# Fitting an antibody to a DUF433 domain

A protein surface that mixes aromatic rings with amides and charged groups poses a double problem: a binder must cover the nonpolar parts while giving the polar ones partners to replace the water they lose. Here the surface belonged to a DUF433 domain-containing protein from Cyanobacteriota, and the binder was an antibody Fv.

Target: MRTKLHARTIQKTPGVCGGQARIRNTRIPVWTLVSFHQQGADSTELLRNYPSLIPADLDAAWAYYQENQTEIDQIIQDDLAHG

Starting design: VH: QVQLQQSGAELARPGASVKLSCKASGYTFTSSLMQWLKQRPGQGLEWIGAINPKNDKTKFTQKFKDKATLTADKSSTTAYMQLSSLASEDSAVYYCARFSFKNFSLDYWGQGTTLTVSS VL: QAVVTQESALTTSPGETVTLTCRSSTGAEVIFHLVNWVQEKPDHLFTGLIGGTSNRVPGVPARFSGSLIGDKAALIITGAQTEDEAIYFCALLLGLYAVFGGGTKLTVL

Structure prediction before any mutation:
């Protein structure tokens, strides 16, 4: 059940966010949320600054990261993260 | 009152190194990131890198990865940037700025340190 | 590589509403990253105004607001004052990496 909700919430679409994993139909990349979270942003701070998100969206981003660490870690690395 | 006090102007020769400082006060030093920026005359702002004083993790652009070293001293609440192998293109004003996750903002800035690299 | 574009200069009068814009030249998707607005006054005096695209830094006057308008980020000054004469930079946050625009010189006459 959680894996299926995660799949609906996370999308990859060519031409949107460079084809990177994003939250639902938003243009908010998973890697951005993961990067800020790893640097110390908590869920309250993230939701305040991304008002289109709900807590379940963050849960989906974290679950996606757990299953796709290599993908997201590579994007967060210097050259890939800032295009 | 959050305050970032940067070290004074520097004059250096090509090939040398310089260490710039940014003394933070008025907040918990380890609760925010410190970022460093470069401004050349007539040009905009260029992001160099960031340090998290809580765990000393750093991030740089590719351009500055081998040019700059960032450190933080929790006991003196001072962040440092060392620039190595100086060249004329390193002549600029350098800023430290606090990044806060409350508003995802570069909210407080140092007054800048002017570096002049001349032969 | 993202390039952030701002108006080079704008002129307004005290009491008027003025809007400064910020966009990416590589595509509209960069607008959906968080935006900062920073004010530079003479003698390299920088202060943060807006973070998280629309969140005012504590202590910043309420006449400053941030929003999205179409594919651009906007800084809106409602009821400009003479002390608002400054250079305004926007920055797009790609993670912690901040891509700055060239700055907008605002003149208040």
């Amino acid at each position: 059940m959680r894996t299926k909700l995660h799949a609906r919430t996370i999308q990859k679409t060519p031409g949107v966010c460079g084809g990177q994993a994003r939250i639902r139909n938003t243009r908010i990349p998973v890697w951005t949320l993961v990067s800020f979270h790893q640097q110390g942003a908590d869920s309250t701070e993230l939701l305040r600054n991304y008002p289109s998100l709900i807590p379940a969206d963050l849960d989906a981003a974290w679950a996606y990261y757990q299953e796709n660490q290599t993908e997201i870690d590579q994007i967060i690395q210097d050259d890939l993260a800032h295009g | 009152q959050v305050q970032l006090q940067q070290s004074g102007a520097e004059l250096a020769r090509p090939g040398a190194s310089v260490k710039l400082s940014c003394k933070a006060s008025g907040y918990t030093f380890t609760s925010s990131l410190m970022q460093w920026l470069k401004q050349r005359p007539g040009q905009g702002l260029e992001w160099i890198g960031a340090i998290n004083p809580k765990n000393d993790k750093t991030k740089f652009t590719q351009k500055f990865k081998d040019k700059a070293t960032l450190t933080a001293d929790k006991s003196s609440t001072t962040a440092y940037m060392q620039l190595s192998s100086l060249a004329s293109e390193d002549s600029a004003v350098y800023y430290c700025a606090r990044f806060s996750f409350k508003n995802f903002s570069l909210d407080y800035w140092g007054q800048g340190t002017t570096l002049t690299v001349s032969s | 590589q993202a390039v952030v574009t701002q108006e080079s200069a704008l002129t307004t009068s005290p009491g008027e509403t003025v809007t400064l814009t910020c966009r990416s030249s590589t595509g509209a998707e960069v607008i959906f990253h968080l935006v900062n607005w920073v004010q530079e006054k003479p003698d390299h005096l920088f202060t943060g105004l807006i973070g998280g695209t629309s969140n005012r830094v504590p202590g910043v006057p309420a006449r400053f607001s941030g929003s999205l308008i179409g594919d651009k980020a906007a800084l809106i000054i409602t009821g400009a004052q003479t002390e608002d004469e400054a250079i305004y930079f926007c920055a797009l946050l790609l993670g912690l990496y901040a891509v700055f625009g060239g700055g907008t010189k605002l003149t208040v006459l």

All structures and effects on binding were predictions, not measurements. Numbering is sequential along each chain, and each variant was built on and compared with the running best.

Initially, heavy-chain CDR-H3 lay against target Phe36, Gln39 to Ala41, Glu45 and Asn49, while the light chain reached target Arg27, Trp31 and Tyr50.

## Variant 1

Heavy-chain F104D with light-chain L94T caused a large predicted loss. Heavy-chain Phe104 (CDR-H3) had packed against target Phe36, Glu45, Leu46 and Asn49, and light-chain Leu94 (CDR-L3) had grazed target Trp31. The variant could not be placed reliably, but a carboxylate would plausibly suit that partly nonpolar, partly acidic patch poorly.

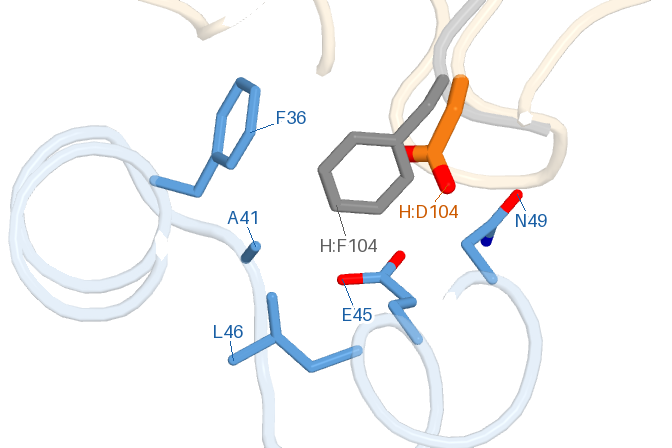
Heavy-chain F104D laid onto the earlier pose near target Phe36, Glu45 and Leu46, with the old side chain gray, the new one orange and the target blue. Throughout, dashed lines are the polar contacts of just the one model drawn; a bond that most other predictions lack is treated as absent in the text.

## Variant 2

With heavy-chain F99N/F101L, both in CDR-H3, the modelled interface deteriorated. Heavy-chain Phe101 had spanned target Phe36, Gln39, Gly40, Ala41 and Glu45, whereas leucine kept only Gly40. Heavy-chain Asn99 lost a faint contact with target Phe36, and the pose shifted.

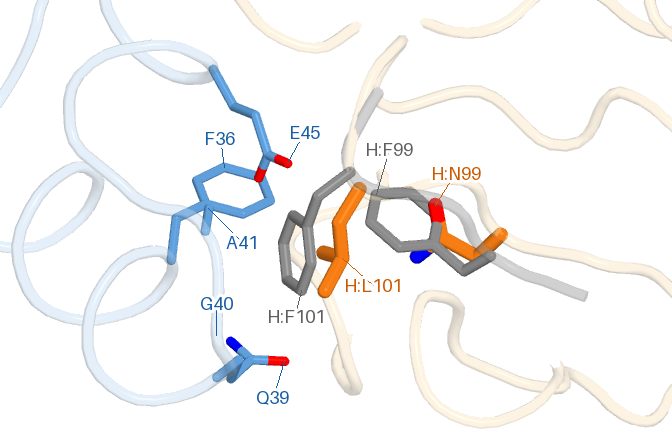
Heavy-chain F99N/F101L beside target Phe36, Gln39 and Gly40.

## Variant 3

Light-chain V30P/I31D, in CDR-L1, was computed to be favorable and became the running best. Neither original residue had touched the target steadily. Light-chain Asp31 now packed against target Ile28, and heavy-chain Asn52 gained hydrogen bonding to target Gln39. Light-chain Pro30 made no lasting contact, though it may have stiffened the loop.

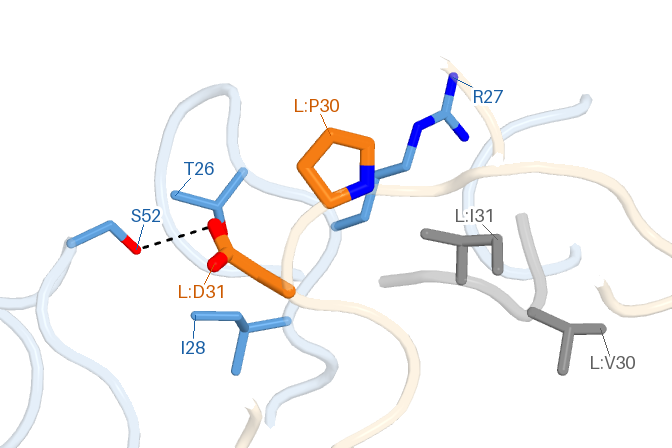
Light-chain V30P/I31D near target Arg27 and Ile28, with the old binder laid onto the new pose.

## Variant 4

Light-chain P30G/N55H was predicted to be harmless, leaving the running best in place. In CDR-L2, histidine kept the asparagine's hydrogen bond to the target Arg48 backbone but traded one to Asn49 for packing on Arg48, perhaps an even exchange. Flexible light-chain Gly30 stayed clear of the target, which argued against a strict need for proline.

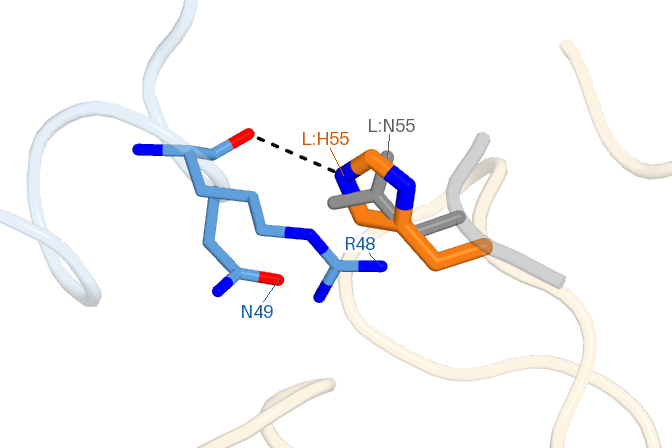
Light-chain N55H beside target Arg48 and Asn49.

## Variant 5

Heavy-chain D56G/N103D was computed to be neutral and was not kept. Heavy-chain position 56 (CDR-H2) had no stable contact either way. In CDR-H3, the asparagine had brushed target Arg48 and Asn49; aspartate brushed only Asn49, leaving its charge without a target partner.

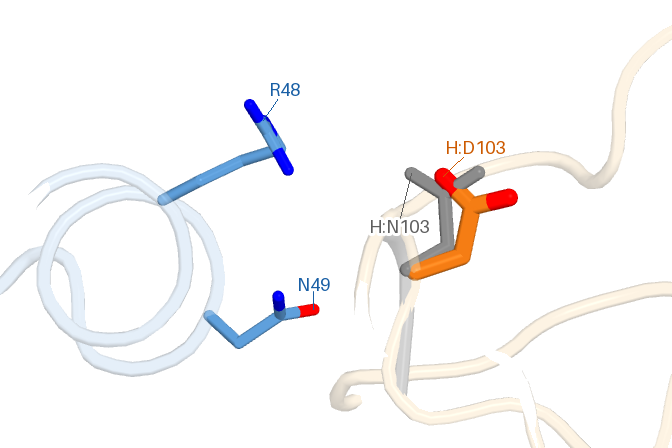
Heavy-chain N103D near target Arg48 and Asn49.

## Variant 6

Heavy-chain L33R/F101Y/K102N was predicted to be very harmful. Heavy-chain Arg33 (CDR-H1) and Tyr101 both formed hydrogen bonds to target Gln39, but the pose moved and heavy-chain Asn52 lost its own. Heavy-chain position 102 also lost its backbone bond to target Asn49. The new polar groups may have displaced better-placed partners.

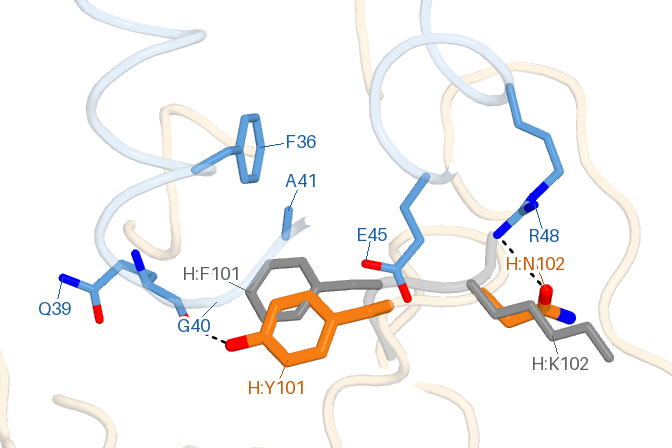
Heavy-chain F101Y/K102N near target Gln39, Glu45 and Arg48.

## Variant 7

Light-chain E29I/L94D/Y97F brought a predicted loss. Isoleucine in CDR-L1 gave up the glutamate's contact with target Arg27, and aspartate in CDR-L3 only skimmed target Trp31, where leucine had packed. Light-chain Phe97 reached target His82, and heavy-chain Lys59 paired with target Asp79, apparently without compensating.

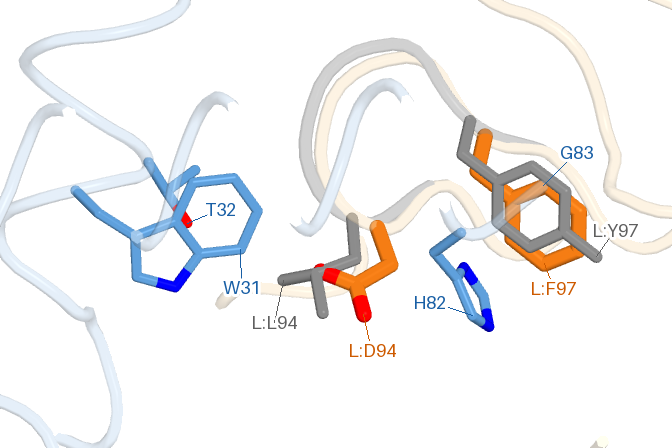
Light-chain L94D/Y97F near target Trp31 and His82.

## Variant 8

Under heavy-chain F101Y and light-chain E29R, the modelled interface deteriorated sharply. The tyrosine again bonded to the target Gln39 backbone, while the arginine left target Arg27 for a salt bridge with Asp79. Hydrogen bonds from heavy-chain Lys102 to target Asn49 and from light-chain Asn55 to the target Arg48 backbone disappeared, possibly outweighing the additions.

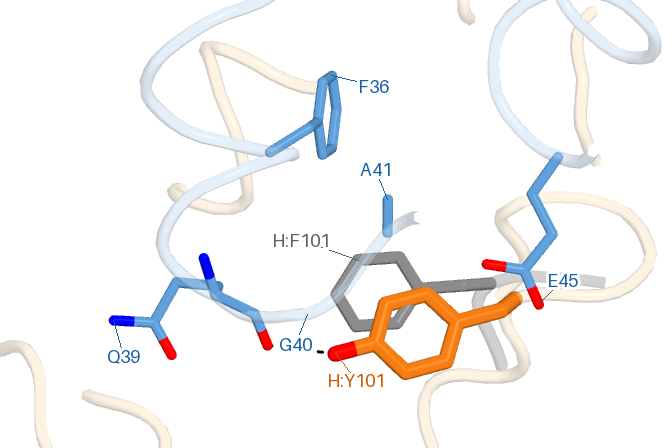
Heavy-chain F101Y beside target Gln39, Gly40 and Ala41.

## Variant 9

Heavy-chain L33M with light-chain L34I/N55H gave a predicted gain, and all were carried forward. Flexible methionine packed against target Gln39, which leucine had scarcely reached. Isoleucine in CDR-L1 kept target Tyr50 and exchanged Phe36 for Asn49, while histidine again lay against target Arg48. Since N55H had belonged to a neutral variant, the other substitutions may have mattered more.

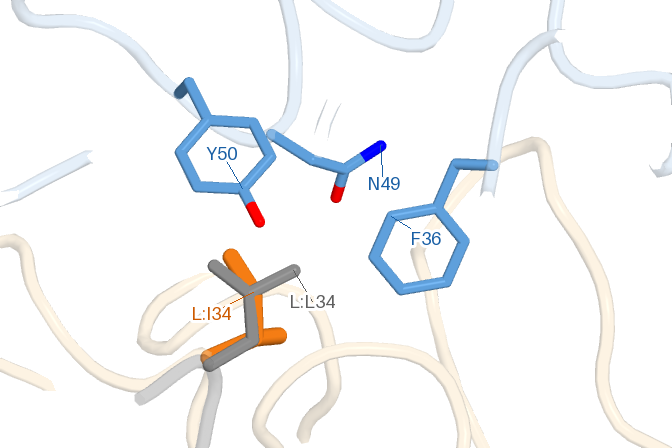
Light-chain L34I among target Phe36, Asn49 and Tyr50.

## Variant 10

Heavy-chain F101M with light-chain F32V was computed to be unfavorable. Methionine reached target Phe36 but lost Gly40 and the backbone bond to Asn49. In CDR-L1, phenylalanine had covered target Cys17, Arg27 and Pro29, whereas the smaller valine retained only Arg27.

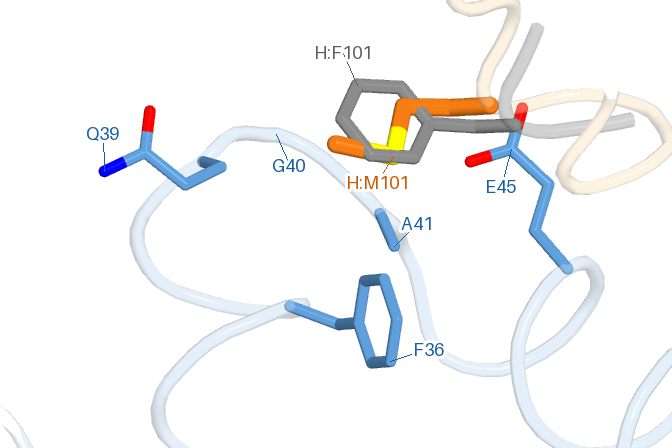
Heavy-chain F101M near target Phe36, Gln39 and Ala41.

## Variant 11

A large predicted loss followed heavy-chain N52T/F101V. Threonine in CDR-H2 lost the asparagine's hydrogen bonds to the side chain and backbone of target Gln39, and valine touched only target Ala41. Both branched replacements probably lacked the necessary reach.

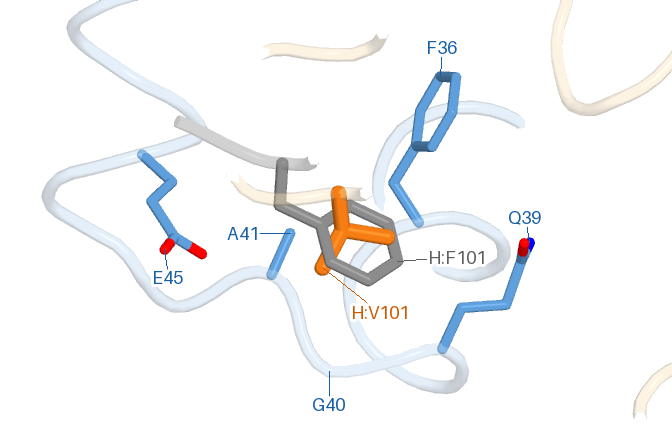
Heavy-chain F101V near target Gln39, Gly40 and Ala41.

## Variant 12

Heavy-chain M33L with light-chain E29V was predicted to be harmful. The restored leucine made only marginal contact with target Gln39, and heavy-chain Asn52 lost its bond to that side chain. Valine, like isoleucine earlier, abandoned target Arg27, suggesting that an acidic residue better suited this basic neighbor.

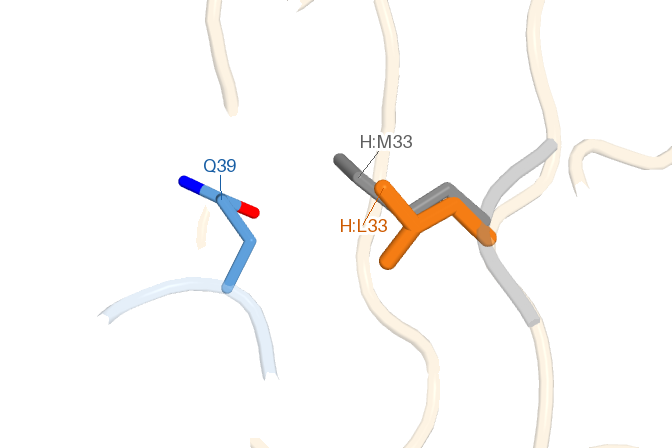
Heavy-chain M33L beside target Gln39.

## Variant 13

The modelled interface deteriorated with heavy-chain F104Y and light-chain F32Y/Y97L. Heavy-chain Tyr104 lost target Ala41 and Leu46, perhaps because its hydroxyl fitted poorly there. Light-chain Tyr32 preserved the phenylalanine's contacts, while light-chain Leu97 lost a faint touch on target His82.

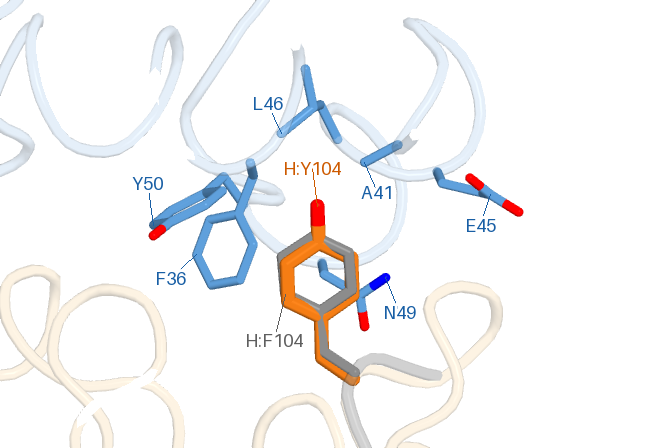
Heavy-chain F104Y among target Phe36, Ala41, Leu46 and Asn49.

## Variant 14

Heavy-chain F101A with light-chain F32Y/H55Y was computed to be strongly unfavorable. Alanine still touched target Gln39 to Ala41, but offered far less surface and lost the backbone bond to Asn49. Light-chain Tyr55 left target Arg48, light-chain Tyr32 slipped off target Cys17 and Pro29, and heavy-chain Asn52 released target Gln39.

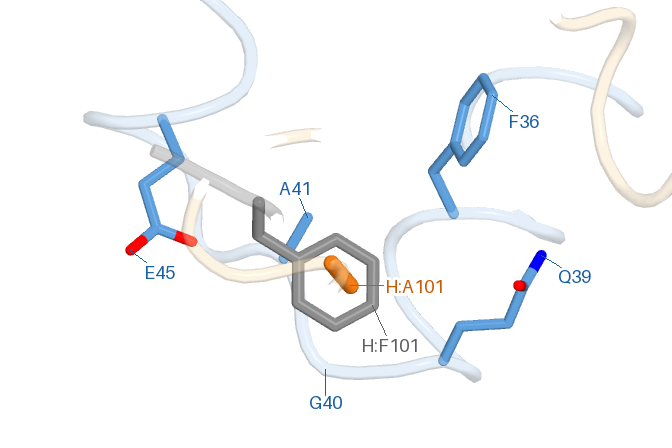
Heavy-chain F101A beside target Gln39, Gly40 and Ala41.

## Variant 15

With heavy-chain K57L/N103D, the modelled interface improved, giving a new running best. Leucine in CDR-H2 packed against target Gln39, which lysine had only grazed, and heavy-chain Asn55 gained a hydrogen bond there. Aspartate turned a hydrogen bond with target Arg48 into a salt bridge. N103D had formed no such bridge in variant 5, so its value probably depended on its surroundings.

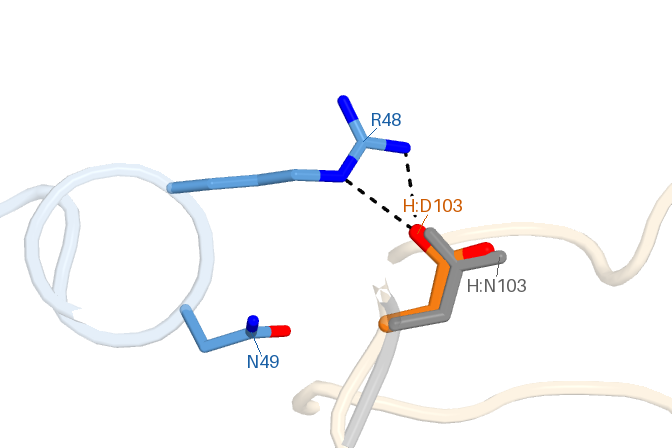
Heavy-chain N103D near target Arg48 and Asn49.

## Variant 16

Light-chain G52P/L96M produced a predicted loss. Proline in CDR-L2 packed more closely on target Asn49, but methionine in CDR-L3 lost the leucine's contact with target Phe36. Heavy-chain Asn55 and Leu57 also disengaged from target Gln39, suggesting that the disturbance spread across the interface.

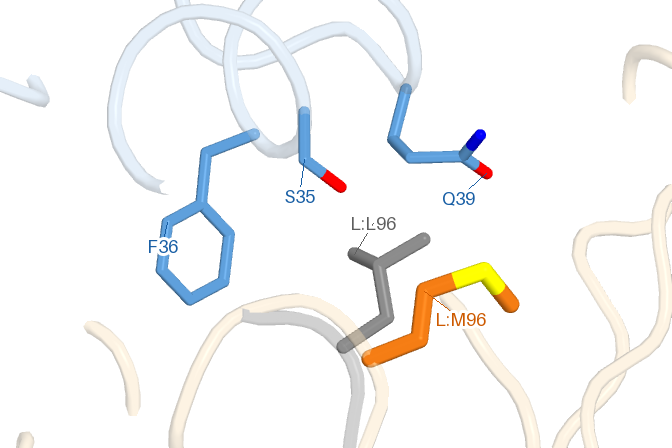
Light-chain L96M near target Phe36 and Gln39.

## Variant 17

Light-chain H55Q/L94F was computed to be unfavorable. Glutamine still packed on target Arg48 but lost the bond to its backbone, and the salt bridge from heavy-chain Asp103 vanished. Phenylalanine, though larger than leucine, only skimmed target Trp31, so added bulk did not appear to improve the fit.

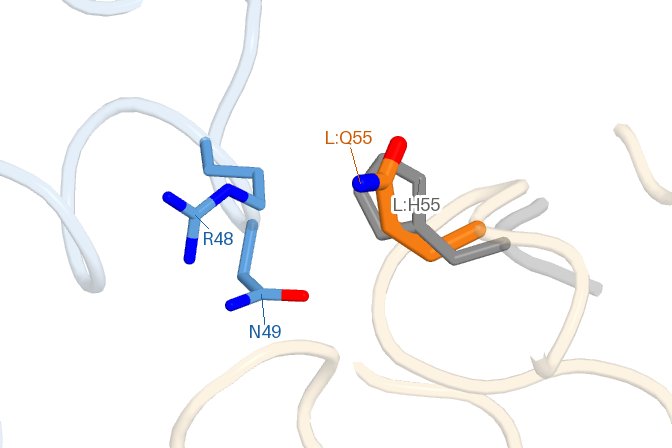
Light-chain H55Q beside target Arg48 and Asn49.

## Variant 18

Heavy-chain F104Y with light-chain D31E led to a large predicted loss. Tyrosine again lost target Ala41, and heavy-chain Asn55 and Leu57 left target Gln39. The longer glutamate added hydrogen bonds to target Ser52 and the Arg27 backbone, so local contacts did not readily explain the size of the decline.

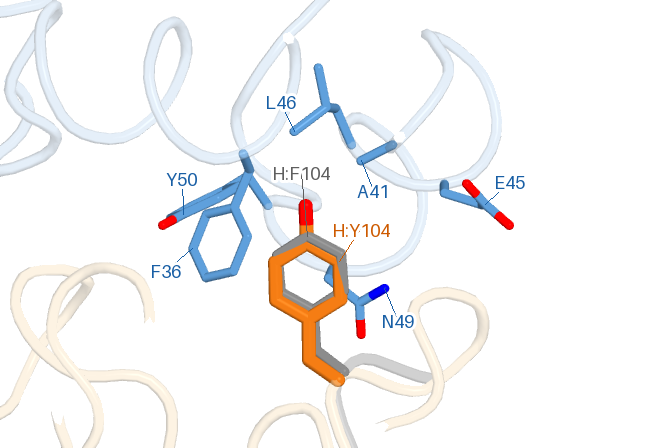
Heavy-chain F104Y near target Phe36, Ala41 and Asn49.

## What the target favored

The best design was variant 15, carrying heavy-chain L33M/K57L/N103D and light-chain V30P/I31D/L34I/N55H. Its interface was confidently modelled and represented a large predicted gain over the start.

Final design: VH: QVQLQQSGAELARPGASVKLSCKASGYTFTSSMMQWLKQRPGQGLEWIGAINPKNDLTKFTQKFKDKATLTADKSSTTAYMQLSSLASEDSAVYYCARFSFKDFSLDYWGQGTTLTVSS VL: QAVVTQESALTTSPGETVTLTCRSSTGAEPDFHIVNWVQEKPDHLFTGLIGGTSHRVPGVPARFSGSLIGDKAALIITGAQTEDEAIYFCALLLGLYAVFGGGTKLTVL

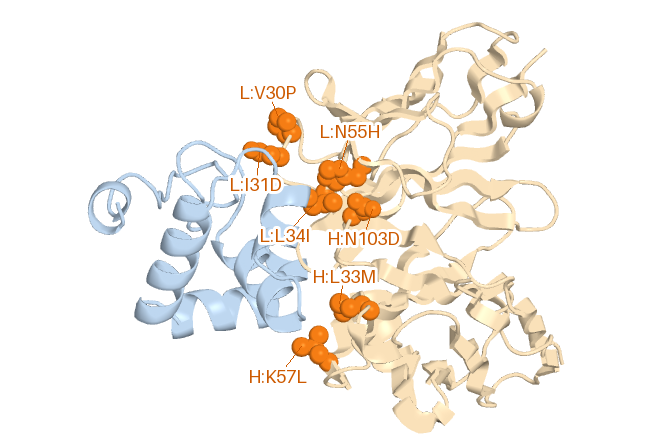
The final complex, with the target pale blue, the binder pale orange and the substituted side chains as orange spheres.

Because substitutions came in groups, individual contributions remained inferences. The predictions favored phenylalanines at heavy-chain 99, 101 and 104 over the target surface around Phe36 and Ala41. Target Gln39 was best enclosed by heavy-chain Met33 and Leu57, with amide partners at heavy-chain 52 and 55. Target Arg48 suited heavy-chain Asp103 and light-chain His55, while CDR-H3 backbone bonds held target Arg48 and Asn49.

Elsewhere in the light chain, the predictions favored acidic residues at 29 and 31 and phenylalanine at 32 along the target Arg27 loop. They also favored aliphatic side chains at light-chain 34, 94 and 96, against target Tyr50, Trp31 and Phe36 respectively, and light-chain Tyr97 by target Asp79 and Leu80.

The predictions argued against replacing heavy-chain Phe101 or Phe104, even with tyrosine, against removing the acid beside target Arg27, and against adding polar contacts at the expense of those already holding target Gln39, Arg48 and Asn49.